Reading a designed binder against a Marseillevirus protein, one replacement at a time

The target is the DUF1868 domain-containing protein from Marseillevirus.

Target sequence: MAKISNSGQYLPFYGVTTLRFVESILSERIEEFLVSSGLSEFFSPLPSESYHMTVFDLVVPKGCQTKGKFKLFLRENSKVLGNISSVCQKTLSSSCSLVAVYWTNGTLGLQVSWDDGGLRKKISKVSGIQNKNYKFHITLGYRFRDGAPTDEQLEKFGLLLKDLFPGGNVPLSKCFVCKFEDMTKFIEI

Starting binder, a minibinder of 89 residues: MAMYAFFTPERVEALIERAEEDGDPARIEAAGLGLDPDDYLDDILDALRDRLREIEREVARRGGILPVRIGPNGNPEAAEALADLIASL

Modelled complex:
Amino acid sequence: MAKISNSGQYLPFYGVTTLRFVESILSERIEEFLVSSGLSEFFSPLPSESYHMTVFDLVVPKGCQTKGKFKLFLRENSKVLGNISSVCQKTLSSSCSLVAVYWTNGTLGLQVSWDDGGLRKKISKVSGIQNKNYKFHITLGYRFRDGAPTDEQLEKFGLLLKDLFPGGNVPLSKCFVCKFEDMTKFIEI
Amino acid sequence: MAMYAFFTPERVEALIERAEEDGDPARIEAAGLGLDPDDYLDDILDALRDRLREIEREVARRGGILPVRIGPNGNPEAAEALADLIASL
């Protein structure tokens, strides 16, 4: 199931995750830069209110990719989702550390590091989902066109991020369990 | 692919320490910083120490964090490996 069209429009994609949001004023500065710098030629900027670091991806069955089946999935799993939410709410409100700006064939993003204090292990145990130890990262936009950022664009972005995140500290929200119906909006459940 | 990694004093010091422990970390660090990872280990360590000390001085001059282009020879695997190493510190 594709998350973005060849024209850069985000497509329906249903799921549940645990995440921490990036502070809104800082996110707005980043989204503005993606447009003004021309990085948006290759990567469709996500709305700034959606910028987050995923803590632990929660699996939604492939057959639940309609709105009706997704709603049923949420209802049938409400108890385990509540248990996960209880674990997430014990998260210390700490920053993560900015490691690098990167891009792939799929996304433009920030690699970050965070000592989760065993939170992923606890979520794995409560959910029954195997922890895959994905690198912590913040996705800023999905690719819809071939091409690469120039060194000048990346240098300017790095300098912006240095100014936005003194000491490399990226302020984040508490951990939420969120549902989404596409990549642009994440809603606490 | 170009990648810009963020260096702090703590990260530079840890990279210096890791480079002295074993050959594998030093070769990863060298490749990511654009040095020859296939040289003799003693030569790699000398070059890497000099480069990391240069970065350390520049981090201090620039207020404690410095974005540095990594993988400058266009080697995305070397850039990613160094970023992963930094993230593990």

No laboratory affinity measurements stand behind the outcomes told here; they and the structures alike are computed predictions.

Would ordering the I16→L variant give a better binder than the starting design?

Yes, a better binder is predicted, by a plain margin, so L16 is carried forward into the running best. Position 16 lies in the binder's first helix and has no lasting contact with the target, either as isoleucine or as leucine. Both side chains are greasy and equal in size, so the interface chemistry is unchanged. The contacts don't explain the gain; a slightly better fit within the binder itself is one possibility.

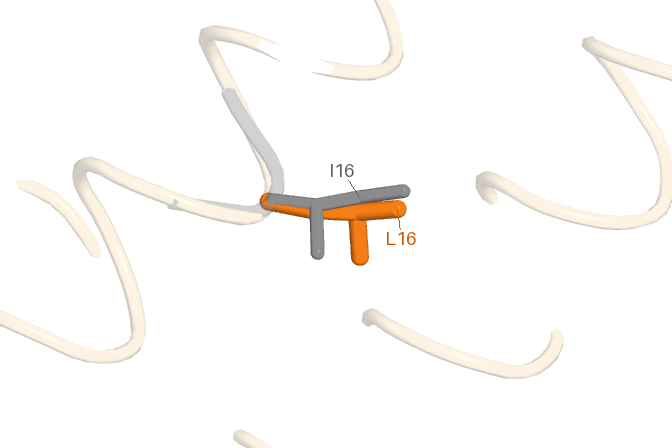
Close-up of I16→L, with the old side chain gray, the new one orange and the target blue; no target residue is close enough to be drawn. These views use one predicted model apiece and draw its polar contacts as dashes; a bond that most other predictions lack is treated as absent in the text.

Would you kindly say whether R11→F is a gain or a loss for binding?

Seemingly a loss, and a large one by prediction; R11 stays. This residue is also in the binder's first helix, but it does touch the target: its side chain hydrogen-bonds to the backbone of the target's L98. With phenylalanine there, the model settles on no placement reliable enough for new contacts to be read. The likely reason is polarity: phenylalanine's side chain is greasy and cannot form the hydrogen bond that arginine's does.

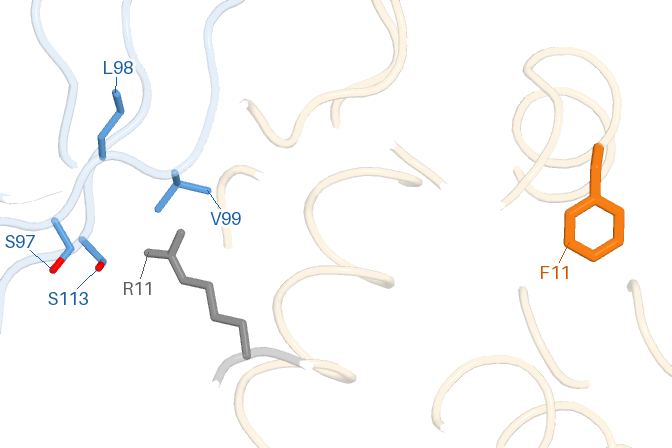
Close-up of R11→F, the variant laid onto the earlier design's pose, with target residues S97, L98, V99 and S113.

Can F6→H be regarded as beneficial for engagement of the target?

No, it is predicted to be strongly detrimental, and F6 is kept. F6 sits on the binder's first strand. Its side chain packs against the target's L98, V99, A100, G158, L161 and K162, while its backbone pairs with that of V99. The histidine variant has no dependable pose, so its own contacts can't be listed. Histidine is aromatic too, but polar, and that probably suits these mostly greasy neighbors poorly.

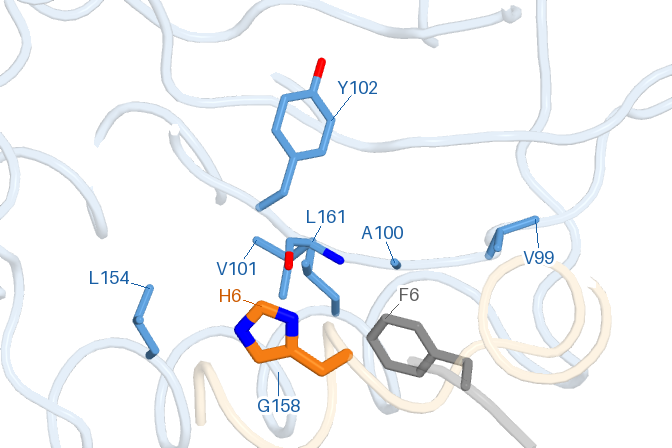
Close-up of F6→H, the variant laid onto the earlier design's pose, with target residues V99, A100, V101, Y102, L154, G158 and L161.

Does the triple replacement R62→F, D84→I and A87→R reduce the binder's affinity for the target?

Yes, the computed affinity falls far below that of the running best, which stays as it was. Before the change, the backbone of R62, in the third helix, hydrogen-bonds to the target's K162. In the fourth helix, D84 hydrogen-bonds to Q111 and both packs against and forms a salt bridge with K135, while A87 packs on V99. Afterward F62 and I84 hold nothing steadily, and R87 only grazes Q111 and K135. M3 also loses A100 and Y102. Small gains elsewhere, such as a backbone hydrogen bond from I86 to Q111, don't make up for this. Isoleucine has no charge to offer the positive K135, which may be part of the reason, but the three replacements came together and the blame can't be divided.

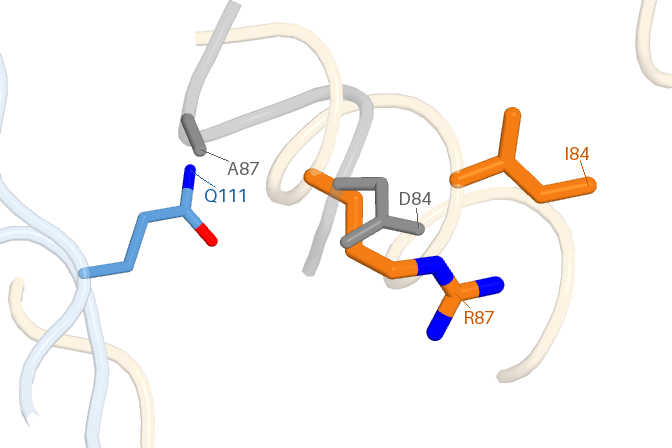
Close-up of A87→R and D84→I, the old binder laid onto the new pose, with target residue Q111.

Choose one label for R62→Q: beneficial, detrimental, or neutral.

Detrimental, and heavily so, according to the prediction; R62 remains. Here position 62 changes alone. The backbone hydrogen bond to the target's K162 disappears, and Q62 finds no stable partner. F6 stops packing on K162 and D84 stops packing on K135. Any residue but proline could offer the same backbone group, so the loss suggests that this stretch of the binder has shifted, rather than that arginine's charge was attracting K162, which is itself positive.

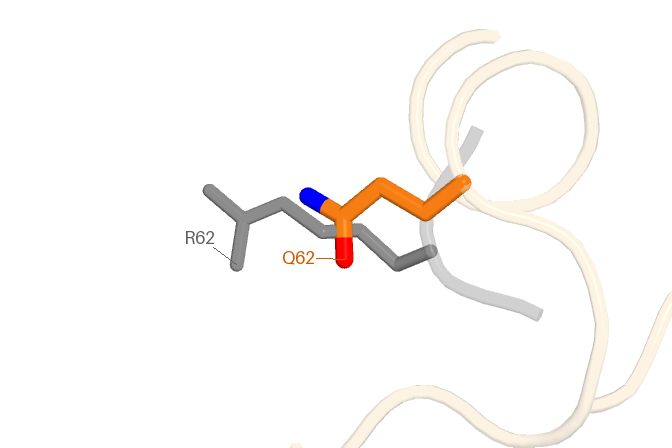
Close-up of R62→Q, the old binder laid onto the new pose; no target residue is close enough to be drawn.

Is the A83→G variant an improvement over the running best for binding the target?

No, it's a step backward, and a big one by prediction, so A83 stays. This alanine, in the fourth helix, makes only slight contact with the target's V99, A100 and Q111. Glycine gains a backbone hydrogen bond to Q111, yet M3 loses its packing on A100, and both F6 and P67 lose theirs on K162. Glycine has no side chain to fill the space alanine's did, which may loosen the fit. The added hydrogen bond evidently doesn't compensate.

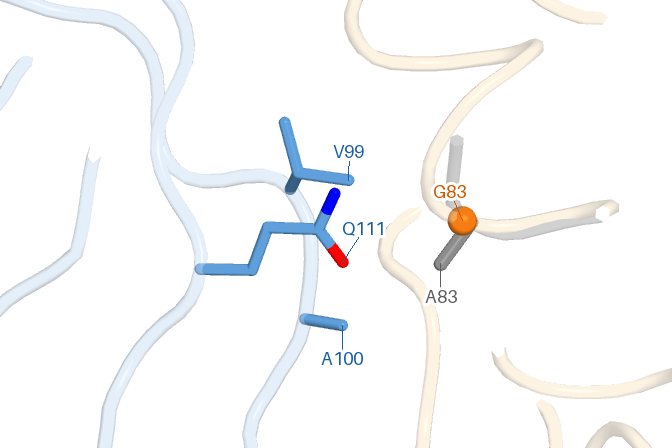
Close-up of A83→G, with target residues V99, A100 and Q111.

Would ordering the F6→Y variant give a better binder than the running best?

No, a much worse binder is expected, and F6 is retained. Tyrosine is the closest natural relative of phenylalanine: the same ring with a hydroxyl added. Even so, the model finds no trustworthy pose, leaving the old packing on L98, V99, A100, G158, L161 and K162, and the backbone pairing with V99, without a confirmed replacement. The extra polar group is the likely problem. That reading also fits histidine, since both substitutes are aromatic and both bring polarity to a largely greasy site.

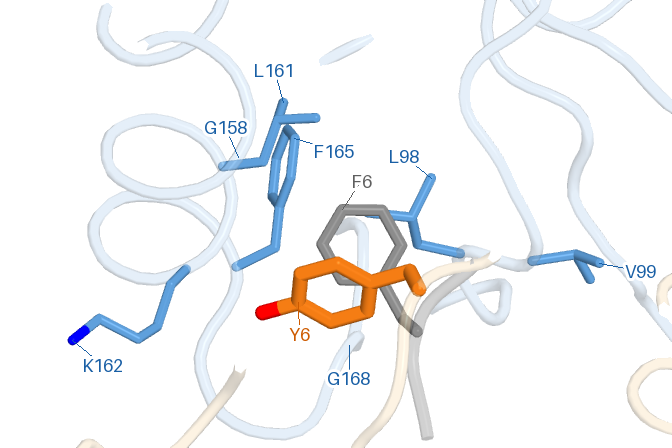
Close-up of F6→Y, with target residues L98, V99, G158, L161, K162, F165 and G168.

Would you kindly say whether A87→S is a gain or a loss for binding?

Seemingly a loss, again a large one in the prediction; A87 is kept. The alanine packs on the target's V99 from the fourth helix. Serine gives up that contact and instead makes a backbone hydrogen bond to Q111. Elsewhere, Y4 loses E155, while F6 and P67 lose K162. Serine is nearly as small as alanine, so polarity is the likelier culprit: a hydroxyl has little to gain beside a greasy valine.

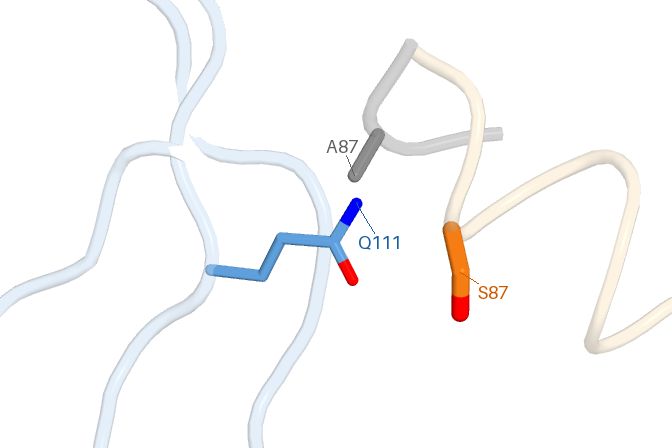
Close-up of A87→S, the old binder laid onto the new pose, with target residue Q111.

Can M1→W, R11→S and R69→K, made together, be regarded as beneficial for engagement of the target?

No, the trio is predicted to be strongly detrimental, and none of it is carried forward. In the running best, M1 packs on the target's Y102 and W103, the side chain of R11 hydrogen-bonds to the backbone of L98, and R69, on the second strand, forms a salt bridge with D151. No reliable pose emerges for the variant, so the fate of each contact is unknown. Lysine keeps the positive charge at 69, whereas serine is far shorter than arginine and may not reach L98. That fits the earlier loss with phenylalanine at 11, but this trial cannot single out one replacement.

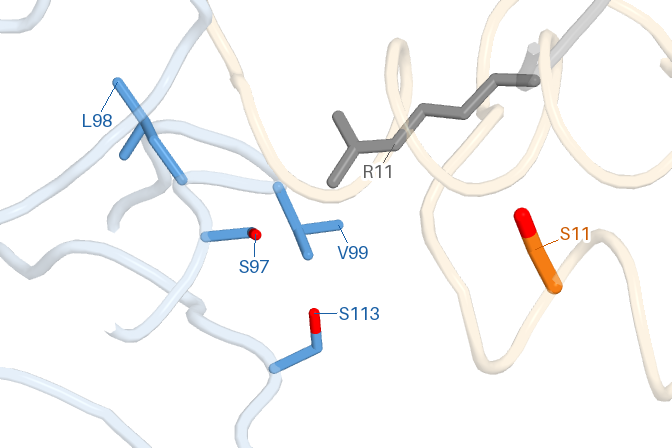
Close-up of R11→S, the variant laid onto the earlier design's pose, with target residues S97, L98, V99 and S113.

Does A5→L reduce the binder's affinity for the target?

Yes, by a wide predicted margin, so A5 stays. Position 5 is on the first strand, between Y4 and F6, and it only brushes the target's V99 and A100 with either side chain. The differences appear around it: M1 gains packing on T104, but Y4 loses E155, P67 loses K162 and A87 loses V99. Leucine is much bulkier than alanine, so crowding is a reasonable inference: the larger side chain wins no firm contact of its own while its neighbors lose some.

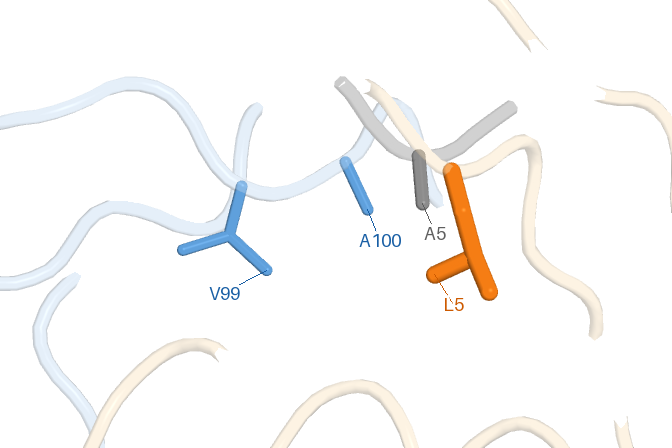
Close-up of A5→L, with target residues V99 and A100.

Choose one label for D46→E, E56→R and I65→M, made together: beneficial, detrimental, or neutral.

Beneficial, by a plain predicted margin; all three are carried forward. Positions 46 and 56 lie in the third helix and have no steady contact with the target before or after. Position 65, in a loop, does: isoleucine packs on K162, and methionine packs on both K162 and G168. F6 also gains V101 while losing K162. Methionine's longer side chain may account for the added contact, but because the three arrived together, the improvement can't be assigned to M65 alone.

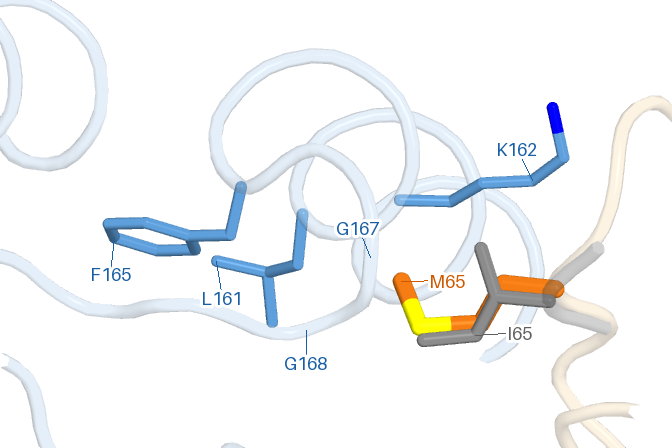
Close-up of I65→M, with target residues L161, K162, F165, G167 and G168.

Is the P72→L variant an improvement over the running best for binding the target?

No, it's a step backward in the prediction, clear but not drastic, and P72 stays. This proline is in a loop away from the interface. Neither it nor leucine holds any target residue, and no contact changes elsewhere, so the interface doesn't explain the drop. Proline is more rigid than leucine, and a less settled loop is one possible cause.

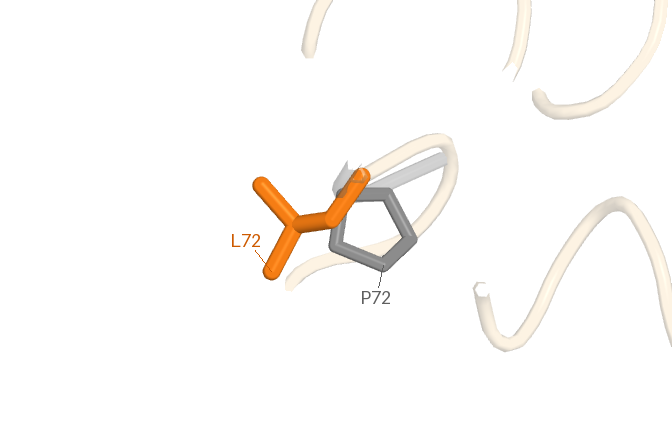
Close-up of P72→L; no target residue is close enough to be drawn.

Would ordering the variant with M1→P, D84→A and A87→S give a better binder than the running best?

No, a far worse binder is predicted, and all three positions revert. M1 had packed on the target's T104; P1 holds nothing. D84 had its hydrogen bond to Q111 and its packing and salt bridge with K135; A84 has none of these. S87 merely skims Q111 and K135 where alanine packed on V99. New backbone hydrogen bonds appear, from M65 to K162, I86 to Q111 and S88 to K135, but R62 loses its own to K162. Alanine's lack of charge plausibly hurts opposite K135. Serine at 87 also did badly alone, so the shares remain unclear.

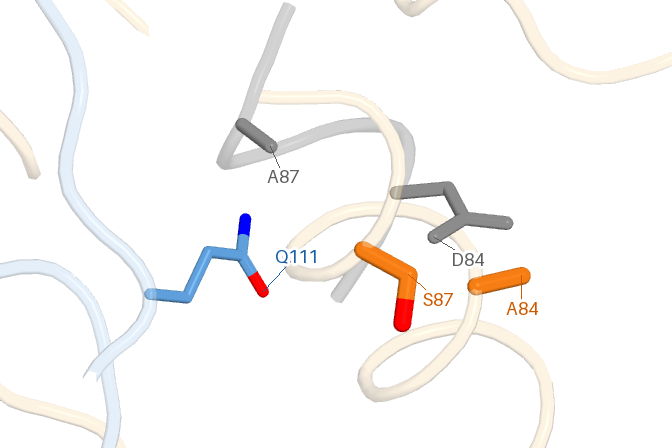
Close-up of A87→S and D84→A, the old binder laid onto the new pose, with target residue Q111.

Would you kindly say whether I70→L is a gain or a loss for binding?

Seemingly a gain, a plain one by prediction, and L70 joins the running best. Position 70 is in a loop just after R69, and neither side chain has a stable contact with the target. The swap keeps size and greasiness the same, and no interface contact changes. The contacts therefore offer no explanation.

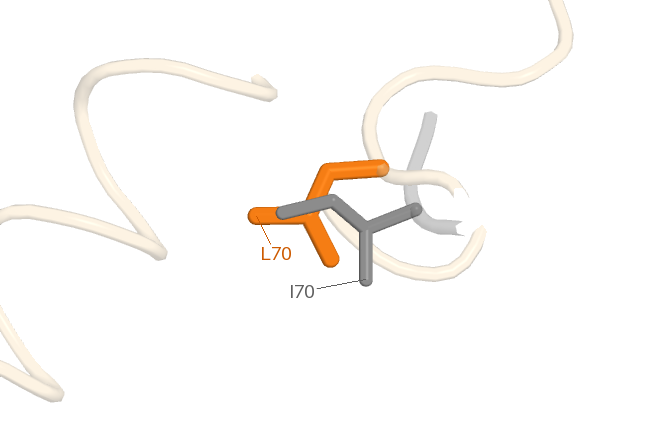
Close-up of I70→L; no target residue is close enough to be drawn.

Can L66→T be regarded as beneficial for engagement of the target?

No, it is predicted to be severely detrimental, and L66 is kept. This leucine, on the second strand, doesn't touch the target, yet with threonine the model no longer gives a believable pose. Threonine is smaller and more polar, so the likely inference is that L66 helps hold the binder's own fold together.

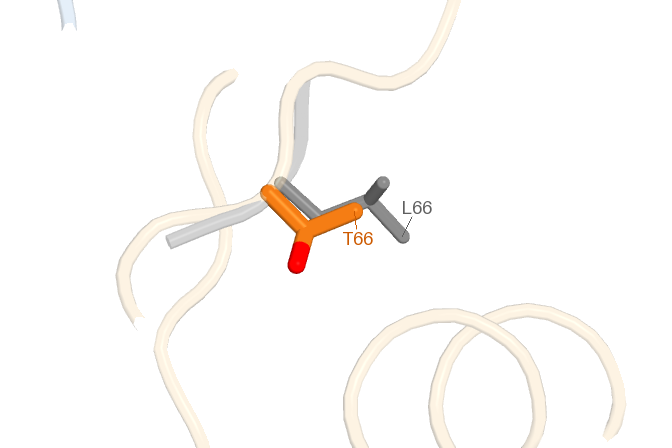
Close-up of L66→T; no target residue is close enough to be drawn.

The overall best is therefore the running best after I70→L. It carries I16→L, D46→E, E56→R, I65→M and I70→L, and is predicted to bind far better than the starting design.

Final binder: MAMYAFFTPERVEALLERAEEDGDPARIEAAGLGLDPDDYLDDILEALRDRLREIRREVARRGGMLPVRLGPNGNPEAAEALADLIASL

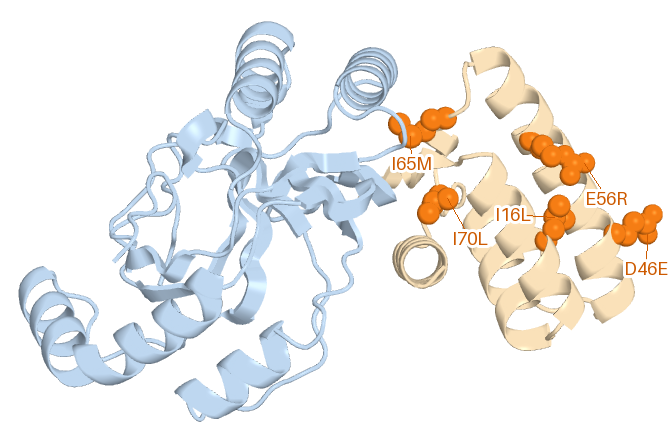
The whole final complex, with the target pale blue, the binder pale orange and the side chains that differ from the start shown as orange spheres.

What does this target want from a binder? The predictions favor a strand laid along its 99–103 stretch, where the backbones of A2, Y4 and F6 pair with W103, V101 and V99. Position 6 needs a purely greasy aromatic side chain; both polar aromatics tried there fare badly. Position 5 favors something small.

Position 11 favors arginine, which reaches the backbone of L98. Position 87 favors a small, greasy residue against V99: serine fails alone, and arginine fails in company. At 83, alanine is favored over glycine, and at 62, arginine over glutamine.

Charge matters at the edges. E80 and D84 face the positive K135, and R69 faces the negative D151. Keeping these pairs looks prudent, though D84 and R69 were only ever changed alongside other residues, and E80 never was. Methionine at 65 looks promising with the same caution.

Finally, residues that never touch the target still count. Leucine is favored at 16, 66 and 70, and proline at 72. What to avoid, then, is polarity in the greasy center, bulk at tight spots, lost charge opposite K135, and careless changes to residues that may support the binder's fold.